Exploring an antibody interface with a sulfur carrier protein

The target is the molybdopterin synthase sulfur carrier subunit from Chengkuizengella, a small protein whose family delivers sulfur during molybdenum cofactor synthesis. The site spans several strands, their neighboring loops and part of a helix, and mixes charged side chains with hydrophobic patches.

Target sequence: MMIKILFFAGLADAAGVREIKIDLTKPNMTIESVKQLLKNQYSSAAFIDELDKSFASINQEYVNQDTVVTENDEVAFIPPVSGG

The starting binder, an antibody Fv: VH: EVQLVQSGAEVKKPGESLRISCKGSGYTFSSYSIEWVRQMPGKGLEWMGDIYLPFSYITYSPSFQGHVTISADKSISTAYLQWSSLKASDTAMYYCARGGGLFENGLAYWGQGTLVTVSS VL: DIVMTQTPLSLPVTPGEPASISCKSSQSLLDPFMSDNYLTWYLQKPGQSPQLLIYWASDRASGVPDRFSGSGSGTDFTLKISRVEAEDVGVYYCQNRLGVSYTFGQGTKLEIK

A model of the two together, with the target as the first chain:
């Protein structure tokens, strides 16, 4: 299952990227599950703290942590103090 | 069809302000990014920054941070690039392009460019 | 920022002959989850806006002839034209689309000799 993830503000800076694609191997992955996968990849304290504070969206609509992602979803993590 | 139409050429003096525009049509403007690219006379392309319109989030290239302002008015499907005080070194062609859509891969749609000439 | 370096900067070719342009990045453009390379190629014909040729290092954009092909992974990328035509004249740019800034290479000017 392929999804796209967008990072904004301090998340993008800490990760060094603004967009990634992930092939998820398990069905019924939630936003919380995706966050844990990201913390395994980006283990700095700066990234983890910013990710835990961030709002999540799927396809440009805000969602909660229990929301399941599906094939070709665009997931964004938006820190509460956005730039611009 | 997707179109980006930019404002017309500008001739300005150093120290003057300027805002140029990029109007999108043929798609849901607020669902994409608009990216700005500079091309100085006889030179290559330089990425300046973008605005991700769904969340109005702006990213600048370090080379342009603090030198230009990127903004948009979603109600009229228009993005802007703006200088508070132009310099002669701002003389260039400025392009807008659409990016950032779900299946958008690279910059497939470009404006026609806006030539800005800054001279004494 | 990721620095993109193109070689050659000037490429005179005889019509009907192949052409090859190199693009090297200062950091890997392979997605951290190893899915795709975030490298694009553009052509700017004289007096025109740039046009997209290749995305994800090797996928041709809509309407791009199959004589154009992209290859490479990580930091080393190549654009090939199997048989150059007169309409291929212009400046070719690679662009990084992985980093925080989407930096361009310096450009390669393709000319007919």
């Amino acid at each position: 299952m392929m999804i796209k993830i967008l990072f904004f503000a301090g998340l993008a800076d800490a990760a060094g990227v603004r967009e990634i694609k992930i092939d998820l191997t398990k069905p019924n992955m939630t936003i919380e599950s995706v966050k844990q996968l990201l913390k395994n990849q980006y283990s700095s304290a700066a990234f983890i703290d910013e990710l835990d504070k961030s709002f999540a969206s799927i396809n440009q609509e805000y969602v909660n942590q229990d929301t399941v992602v599906t094939e070709n979803d665009e997931v964004a993590f938006i820190p509460p103090v956005s730039g611009g | 069809e997707v179109q980006l139409v930019q404002s017309g050429a500008e001739v300005k003096k150093p120290g003057e302000s300027l805002r140029i525009s990029c109007k999108g049509s043929g798609y849901t403007f607020s669902s994409y990014s608009i990216e700005w690219v500079r091309q100085m006379p006889g030179k290559g392309l330089e990425w300046m920054g973008d605005i991700y319109l769904p969340f109005s989030y702006i990213t600048y290239s370090p080379s342009f941070q603090g030198h230009v302002t990127i903004s948009a008015d979603k109600s009229i499907s228009t993005a802007y690039l703006q200088w508070s005080s132009l310099k002669a070194s701002d003389t260039a062609m400025y392009y807008c392009a659409r990016g950032g859509g779900l299946f958008e891969n690279g910059l497939a749609y470009w404006g026609q460019g806006t030539l800005v000439t800054v001279s004494s | 920022d990721i620095v993109m370096t193109q070689t050659p900067l000037s490429l005179p070719v005889t019509p009907g002959e192949p052409a090859s342009i190199s693009c090297k990045s200062s950091q890997s453009l392979l997605d951290p989850f190893m899915s795709d390379n975030y490298l694009t190629w553009y052509l700017q014909k004289p007096g025109q806006s740039p046009q997209l040729l290749i995305y994800w290092a090797s996928d041709r954009a809509s309407g791009v002839p199959d004589r154009f092909s992209g290859s490479g992974s990580g930091t080393d990328f190549t654009l090939k034209i199997s048989r150059v035509e007169a309409e291929d004249v212009g400046v070719y740019y690679c662009q990084n689309r992985l980093g925080v800034s989407y930096t361009f290479g310096q450009g390669t000017k393709l000319e007919i000799k």

Numbering is sequential along each chain, with no antibody numbering scheme. Binder residues are marked VH (heavy chain) or VL (light chain), and unmarked residues belong to the target. Every structure and outcome here is computed, with nothing measured in a lab. Each mutant is made from and compared with the template, meaning the best design so far.

VH Asp50, in CDR-H2, forms a salt bridge with the target's Arg18. What does VH Asp50Glu do to binding strength?

Prediction: Binding strength decreases, and the template keeps its aspartate. Glutamate preserves the salt bridge, while VL Tyr102 gains a hydrogen bond to Arg18 and VL Pro32 meets Gln41. These contacts do not explain the loss, though the longer side chain may fit less comfortably.

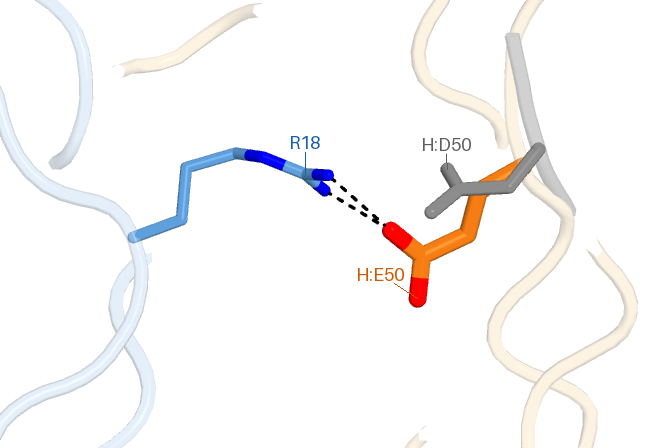
VH Asp50Glu beside target Arg18, with the old side chain in gray, the new one in orange and the target in blue. Only one of the repeated predictions is pictured each time, with dashes for its possible hydrogen bonds; only those that persist from model to model count as bonds in the text.

VH Leu102, in CDR-H3, rests against the target's Glu74. What is the call on VH Leu102Asp: keep, cut or indifferent?

Prediction: Indifferent; binding is flat, so leucine stays. A backbone hydrogen bond to Lys4 shifts from VH Gly101 to the new aspartate. VH Phe103 picks up Ile3 and Lys4, and VL Tyr38 bonds to the backbone of Lys21. The loop seems able to rearrange without net benefit.

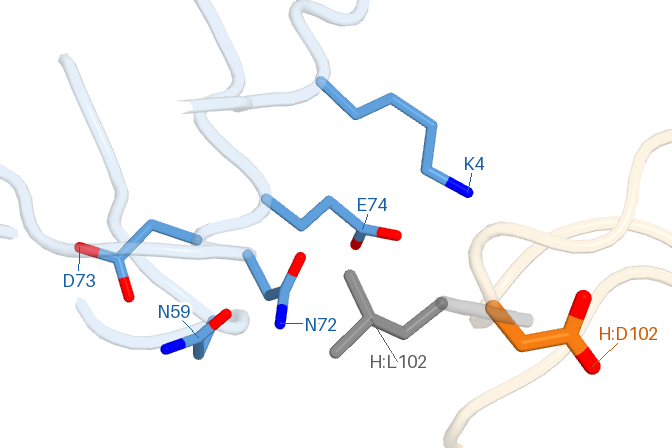
VH Leu102Asp with target Lys4, Asn72 and Glu74.

In CDR-L1, VL Phe33 lies against the target's Ile20, Ile22 and Gln41. Will VL Phe33Pro let the binder engage more strongly?

Prediction: No, less strongly, and the substitution is dropped. Proline only grazes Lys21, Ile22 and Gln41. It probably lacks the reach to cover this largely hydrophobic patch, and may also constrain the loop.

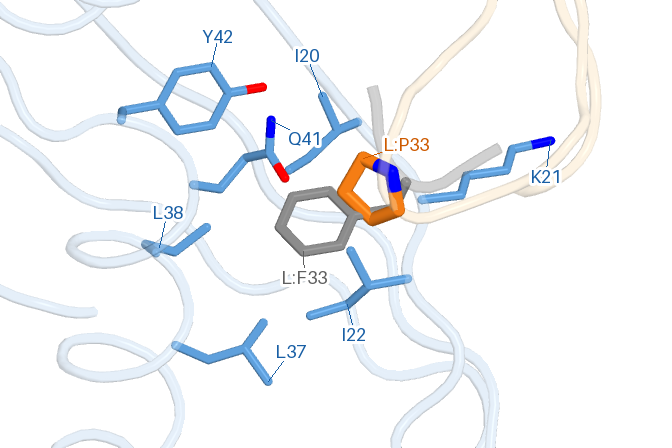
VL Phe33Pro with target Ile20, Lys21, Ile22 and Gln41.

Nearby, VL Asp31 touches Ile20 and hydrogen bonds to the backbone of Lys21. Is VL Asp31Phe tolerated without loss of affinity?

Prediction: Yes, with affinity about unchanged, and the template stands. The ring contacts Ile20 and Tyr42 but cannot make that hydrogen bond. Ile20 trades VL Phe33 for VL Tyr38, VL Met34 reaches Asp23, and the VH Gly100 backbone bonds to Lys4. Gains and losses plausibly cancel.

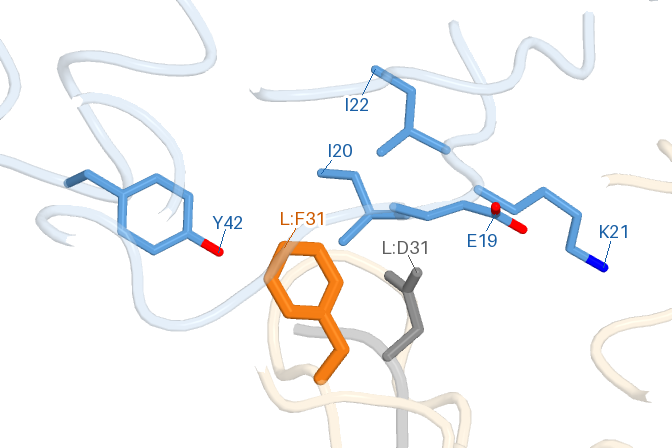
VL Asp31Phe with target Ile20, Lys21 and Tyr42.

VH Tyr57, in CDR-H2, covers the target's Phe8 and Ala9 and hydrogen bonds to the Ala9 backbone. How does VH Tyr57Pro look for binding?

Prediction: Unremarkable, with binding much the same, so tyrosine remains. Proline retains only the Phe8 contact. New hydrogen bonds to Arg18, from VH Thr59 and the VL Leu98 backbone, may make up the difference.

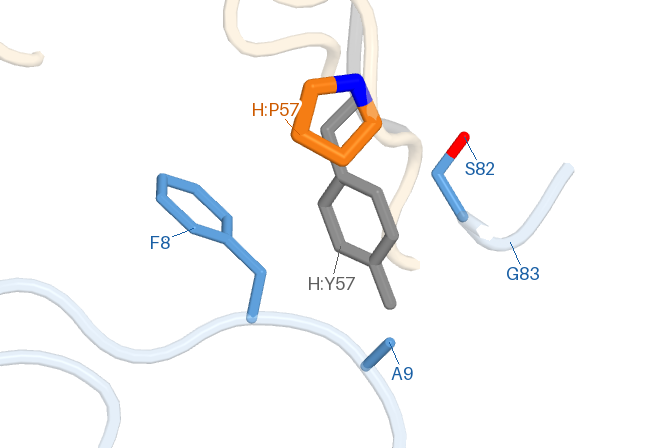
VH Tyr57Pro with target Phe8 and Ala9.

VL Met34 sits in CDR-L1 without any lasting contact with the target. How does VL Met34Asn affect binding strength?

Prediction: Binding strength increases, and this mutant becomes the template. Asparagine hydrogen bonds to the backbone of Lys21, as VL Tyr38 now does too, and VL Pro32 settles against Gln41. A short amide is a natural partner for exposed backbone on a strand, which likely explains the gain.

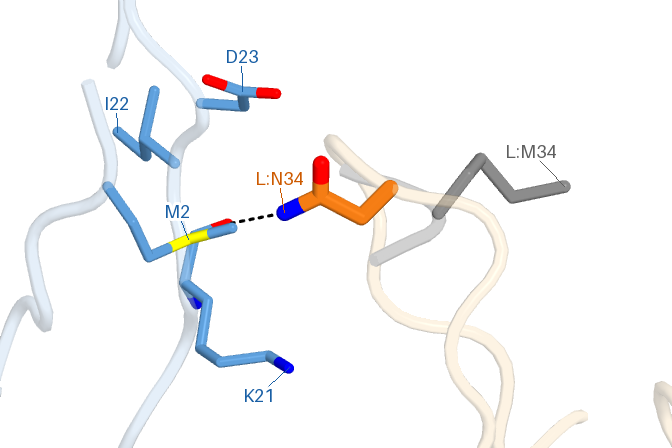
VL Met34Asn with target Met2, Lys21, Ile22 and Asp23.

VH Gly99, in CDR-H3, has no consistent partner on the target. Is VH Gly99Arg one to keep, one to cut or a matter of indifference?

Prediction: Keep; binding improves, and arginine joins the template. It forms a salt bridge with Glu19, which apparently outweighs sitting near the positive charge of Lys4. VH Phe103 also gains Met2 and Ile3, and the backbone hydrogen bond to Lys4 passes from VH Gly101 to VH Leu102, so a shift in the loop may contribute.

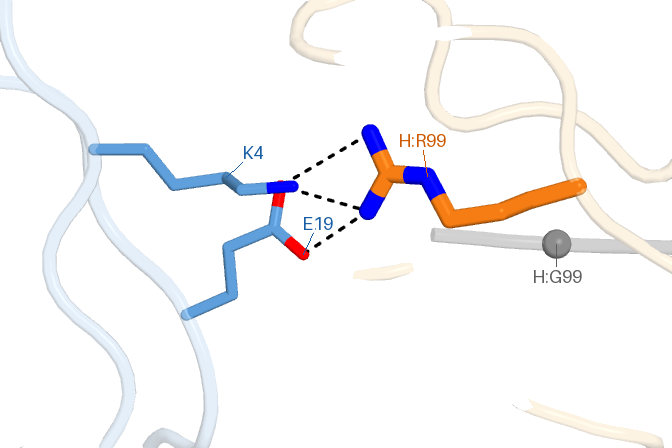
VH Gly99Arg with target Lys4 and Glu19.

VL Leu98, in CDR-L3, leans on the target's Val17. Will VL Leu98Val make the binder hold on more strongly?

Prediction: No, about as strongly, and the template is unchanged. Valine still reaches Val17, which may be why the smaller side chain suffices. Elsewhere, VL Phe33 gains Tyr42, VL Tyr38 exchanges its Lys21 hydrogen bond for contact with Glu19, and VL Val100 loses its packing against Arg18.

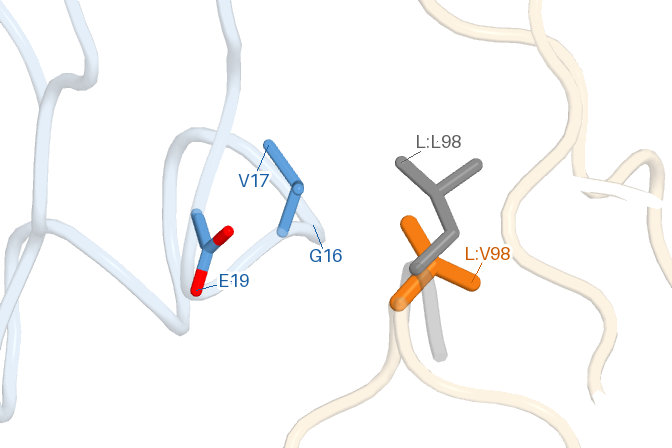
VL Leu98Val with target Gly16, Val17 and Glu19.

In the current template, VL Phe33 nestles among Ile20, Ile22, Leu37, Leu38 and Gln41. Can the binder take VL Phe33Met without losing affinity?

Prediction: Yes, affinity holds about level, though the substitution is not adopted. Methionine contacts Ile22 and Gln41, while VL Pro32 gains Tyr42 and VL Asn34 presses against Lys21. Unlike proline, a long, flexible hydrophobic side chain seems to cover enough of the patch.

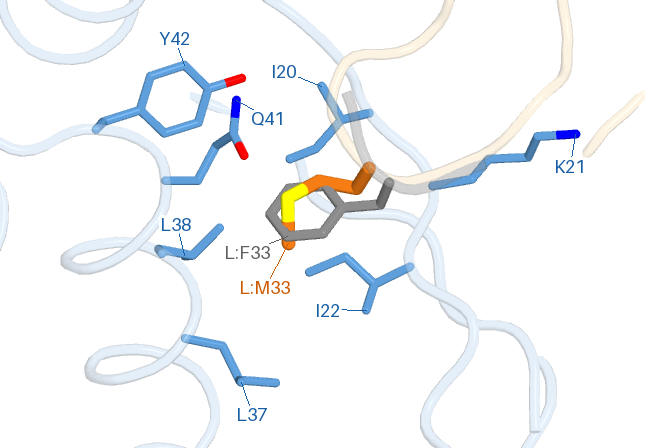
VL Phe33Met with target Ile20, Ile22, Leu37, Leu38 and Gln41.

VL Phe33 therefore still occupies that patch between strand and helix. What is the outlook for binding with VL Phe33Trp?

Prediction: Unremarkable, with binding essentially unchanged, so phenylalanine stays. Tryptophan keeps Ile22, Leu37, Leu38 and Gln41 but misses Ile20, and VL Pro32 loses Ile20 and Gln41. The bigger ring may fit at its neighbor's expense.

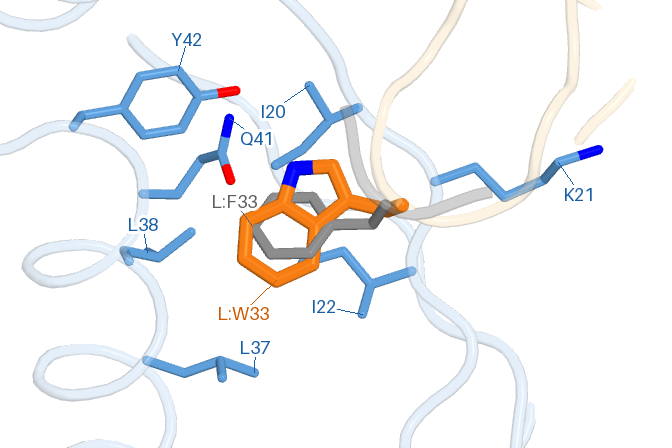
VL Phe33Trp with target Ile20, Ile22, Leu37, Leu38 and Gln41.

VH Asn105, in CDR-H3, just brushes Glu19, and VL Leu98 sits against Val17. What do VH Asn105Val and VL Leu98Tyr together do to binding strength?

Prediction: Binding strength increases, and both substitutions enter the template. The valine still only skims Glu19, and the tyrosine keeps the Val17 contact. VL Asn34 gains packing against Lys21, while VL Phe33 loses Leu37. The contacts offer no clear explanation, and neither substitution can be credited alone.

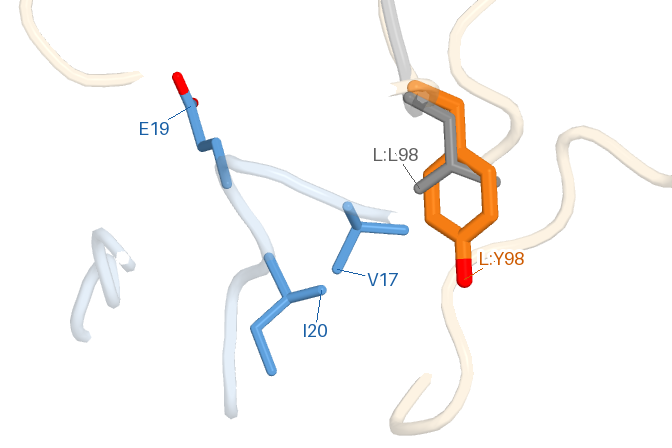
VL Leu98Tyr with target Val17, Glu19 and Ile20.

VL Val100, in CDR-L3, fits against Gly16 and Arg18, and its backbone hydrogen bonds to Arg18. What is the verdict on VL Val100Tyr: keep, cut or indifferent?

Prediction: Cut; binding worsens, so valine stays. Tyrosine preserves the interactions with Arg18 but loses Gly16. A compact, branched side chain probably matches this target loop better than a long aromatic one.

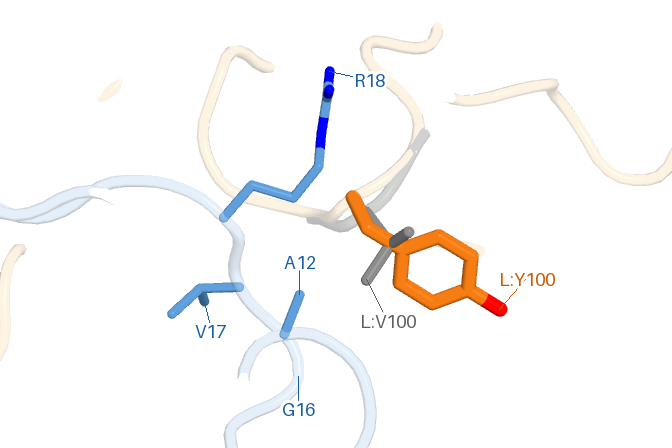
VL Val100Tyr with target Ala12, Gly16, Val17 and Arg18.

VL Trp56, in CDR-L2, lies against the target's Lys21. Will VL Trp56Gln let the binder engage more strongly?

Prediction: No, about as strongly, and tryptophan is retained. Glutamine hardly reaches Lys21, while VL Asp31 regains contact with Ile20. The ring may be dispensable because CDR-L1 already holds Lys21.

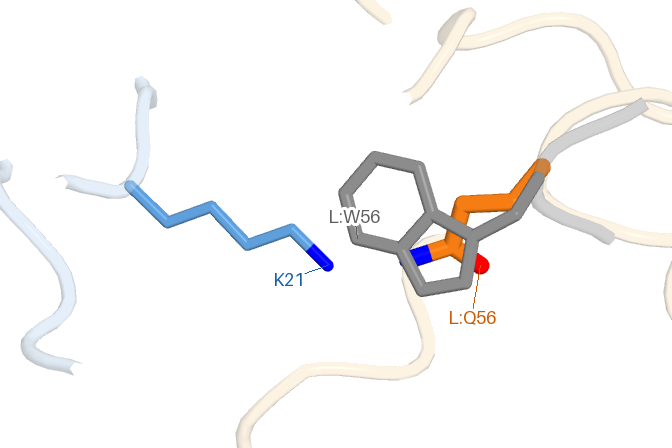
VL Trp56Gln with target Lys21.

VH Asp50 pairs with the charge of Arg18, and VL Asp31 hydrogen bonds to the Lys21 backbone. Are VH Asp50Tyr and VL Asp31Gly tolerated together without loss of affinity?

Prediction: No, affinity falls sharply, and both are discarded. The mutant cannot be placed reliably on the target, so its contacts are unknown. Replacing a salt bridge with a bulky ring could be costly, and glycine could loosen CDR-L1, but their effects cannot be separated.

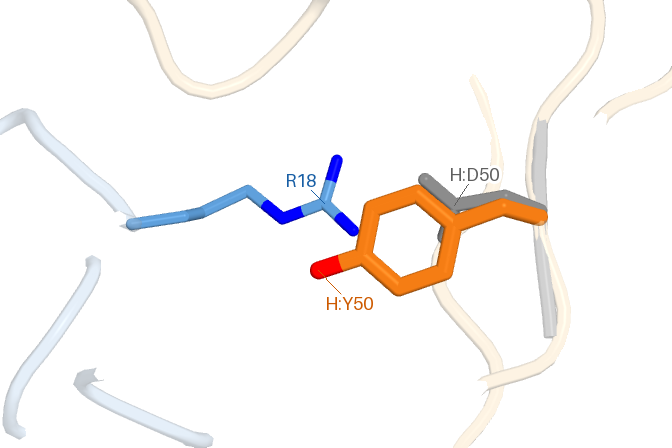
VH Asp50Tyr with target Arg18, the mutant overlaid on the template's pose.

VH Ser30, in CDR-H1, makes only glancing contact with Gln60. How does VH Ser30Lys look for binding?

Prediction: Unremarkable, with binding about the same, so serine remains. Lysine finds no stable partner on the target and presumably points into solvent at the rim of the interface.

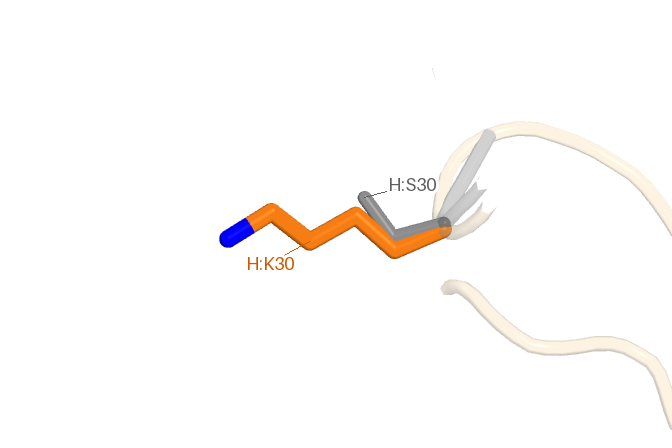
VH Ser30Lys, with no target residue near enough to draw.

VL Gly99, in CDR-L3, lies just within reach of Gly16 and Arg18. What is the impact of VL Gly99Glu on binding strength?

Prediction: Binding strength decreases, and glycine is kept. Glutamate makes the same faint contacts and forms no salt bridge with Arg18. The contacts leave the loss unexplained, though the loop may need glycine's small size or backbone freedom.

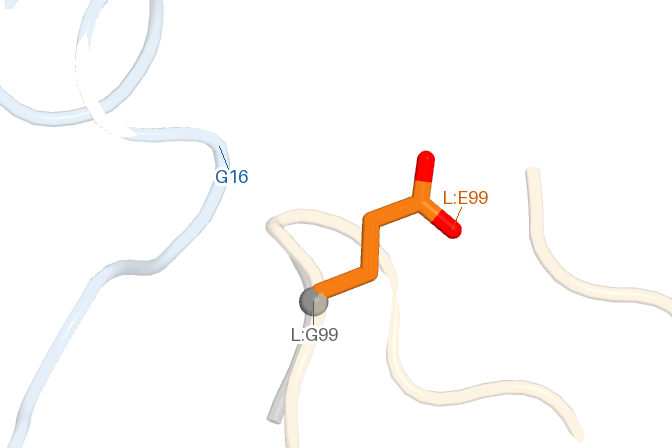
VL Gly99Glu with target Gly16.

The best design overall carries VH Gly99Arg, VH Asn105Val, VL Met34Asn and VL Leu98Tyr. It is predicted to bind far better than the starting antibody, and its interface is modelled with confidence.

Final sequence: VH: EVQLVQSGAEVKKPGESLRISCKGSGYTFSSYSIEWVRQMPGKGLEWMGDIYLPFSYITYSPSFQGHVTISADKSISTAYLQWSSLKASDTAMYYCARRGGLFEVGLAYWGQGTLVTVSS VL: DIVMTQTPLSLPVTPGEPASISCKSSQSLLDPFNSDNYLTWYLQKPGQSPQLLIYWASDRASGVPDRFSGSGSGTDFTLKISRVEAEDVGVYYCQNRYGVSYTFGQGTKLEIK

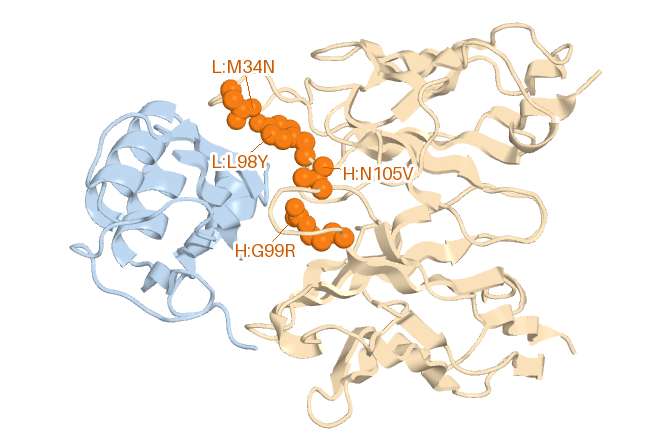
The whole final complex, with the target in pale blue, the binder in pale orange and side chains that differ from the start as orange spheres.

The predictions favor a binder that follows the target closely from Gly16 to Ile22 and answers its charges: a short acid at VH Asp50 for Arg18, a long basic side chain at VH Arg99 for Glu19, and an acid at VL Asp36 for Lys21. They also favor hydrogen bonds to the Lys21 backbone, notably from the small amide of VL Asn34. VL position 33 needs a sizable hydrophobic side chain near Ile22 and Gln41, with phenylalanine, methionine and tryptophan all serving. VL Tyr98 over Val17 is favored together with VH Val105.

Aromatic residues carry much of the remaining modelled interface, though these were never varied: VH Tyr52 and VH Phe55 around Phe8, and VH Phe103 across Met2 to Lys4. VH positions 30, 57 and 102 and VL position 56 look more forgiving.

The predictions argue against lengthening VH Asp50 to glutamate, putting proline at VL position 33, or loading CDR-L3 with glutamate at VL position 99 or tyrosine at VL position 100. Above all, they disfavor combining tyrosine at VH position 50 with glycine at VL position 31.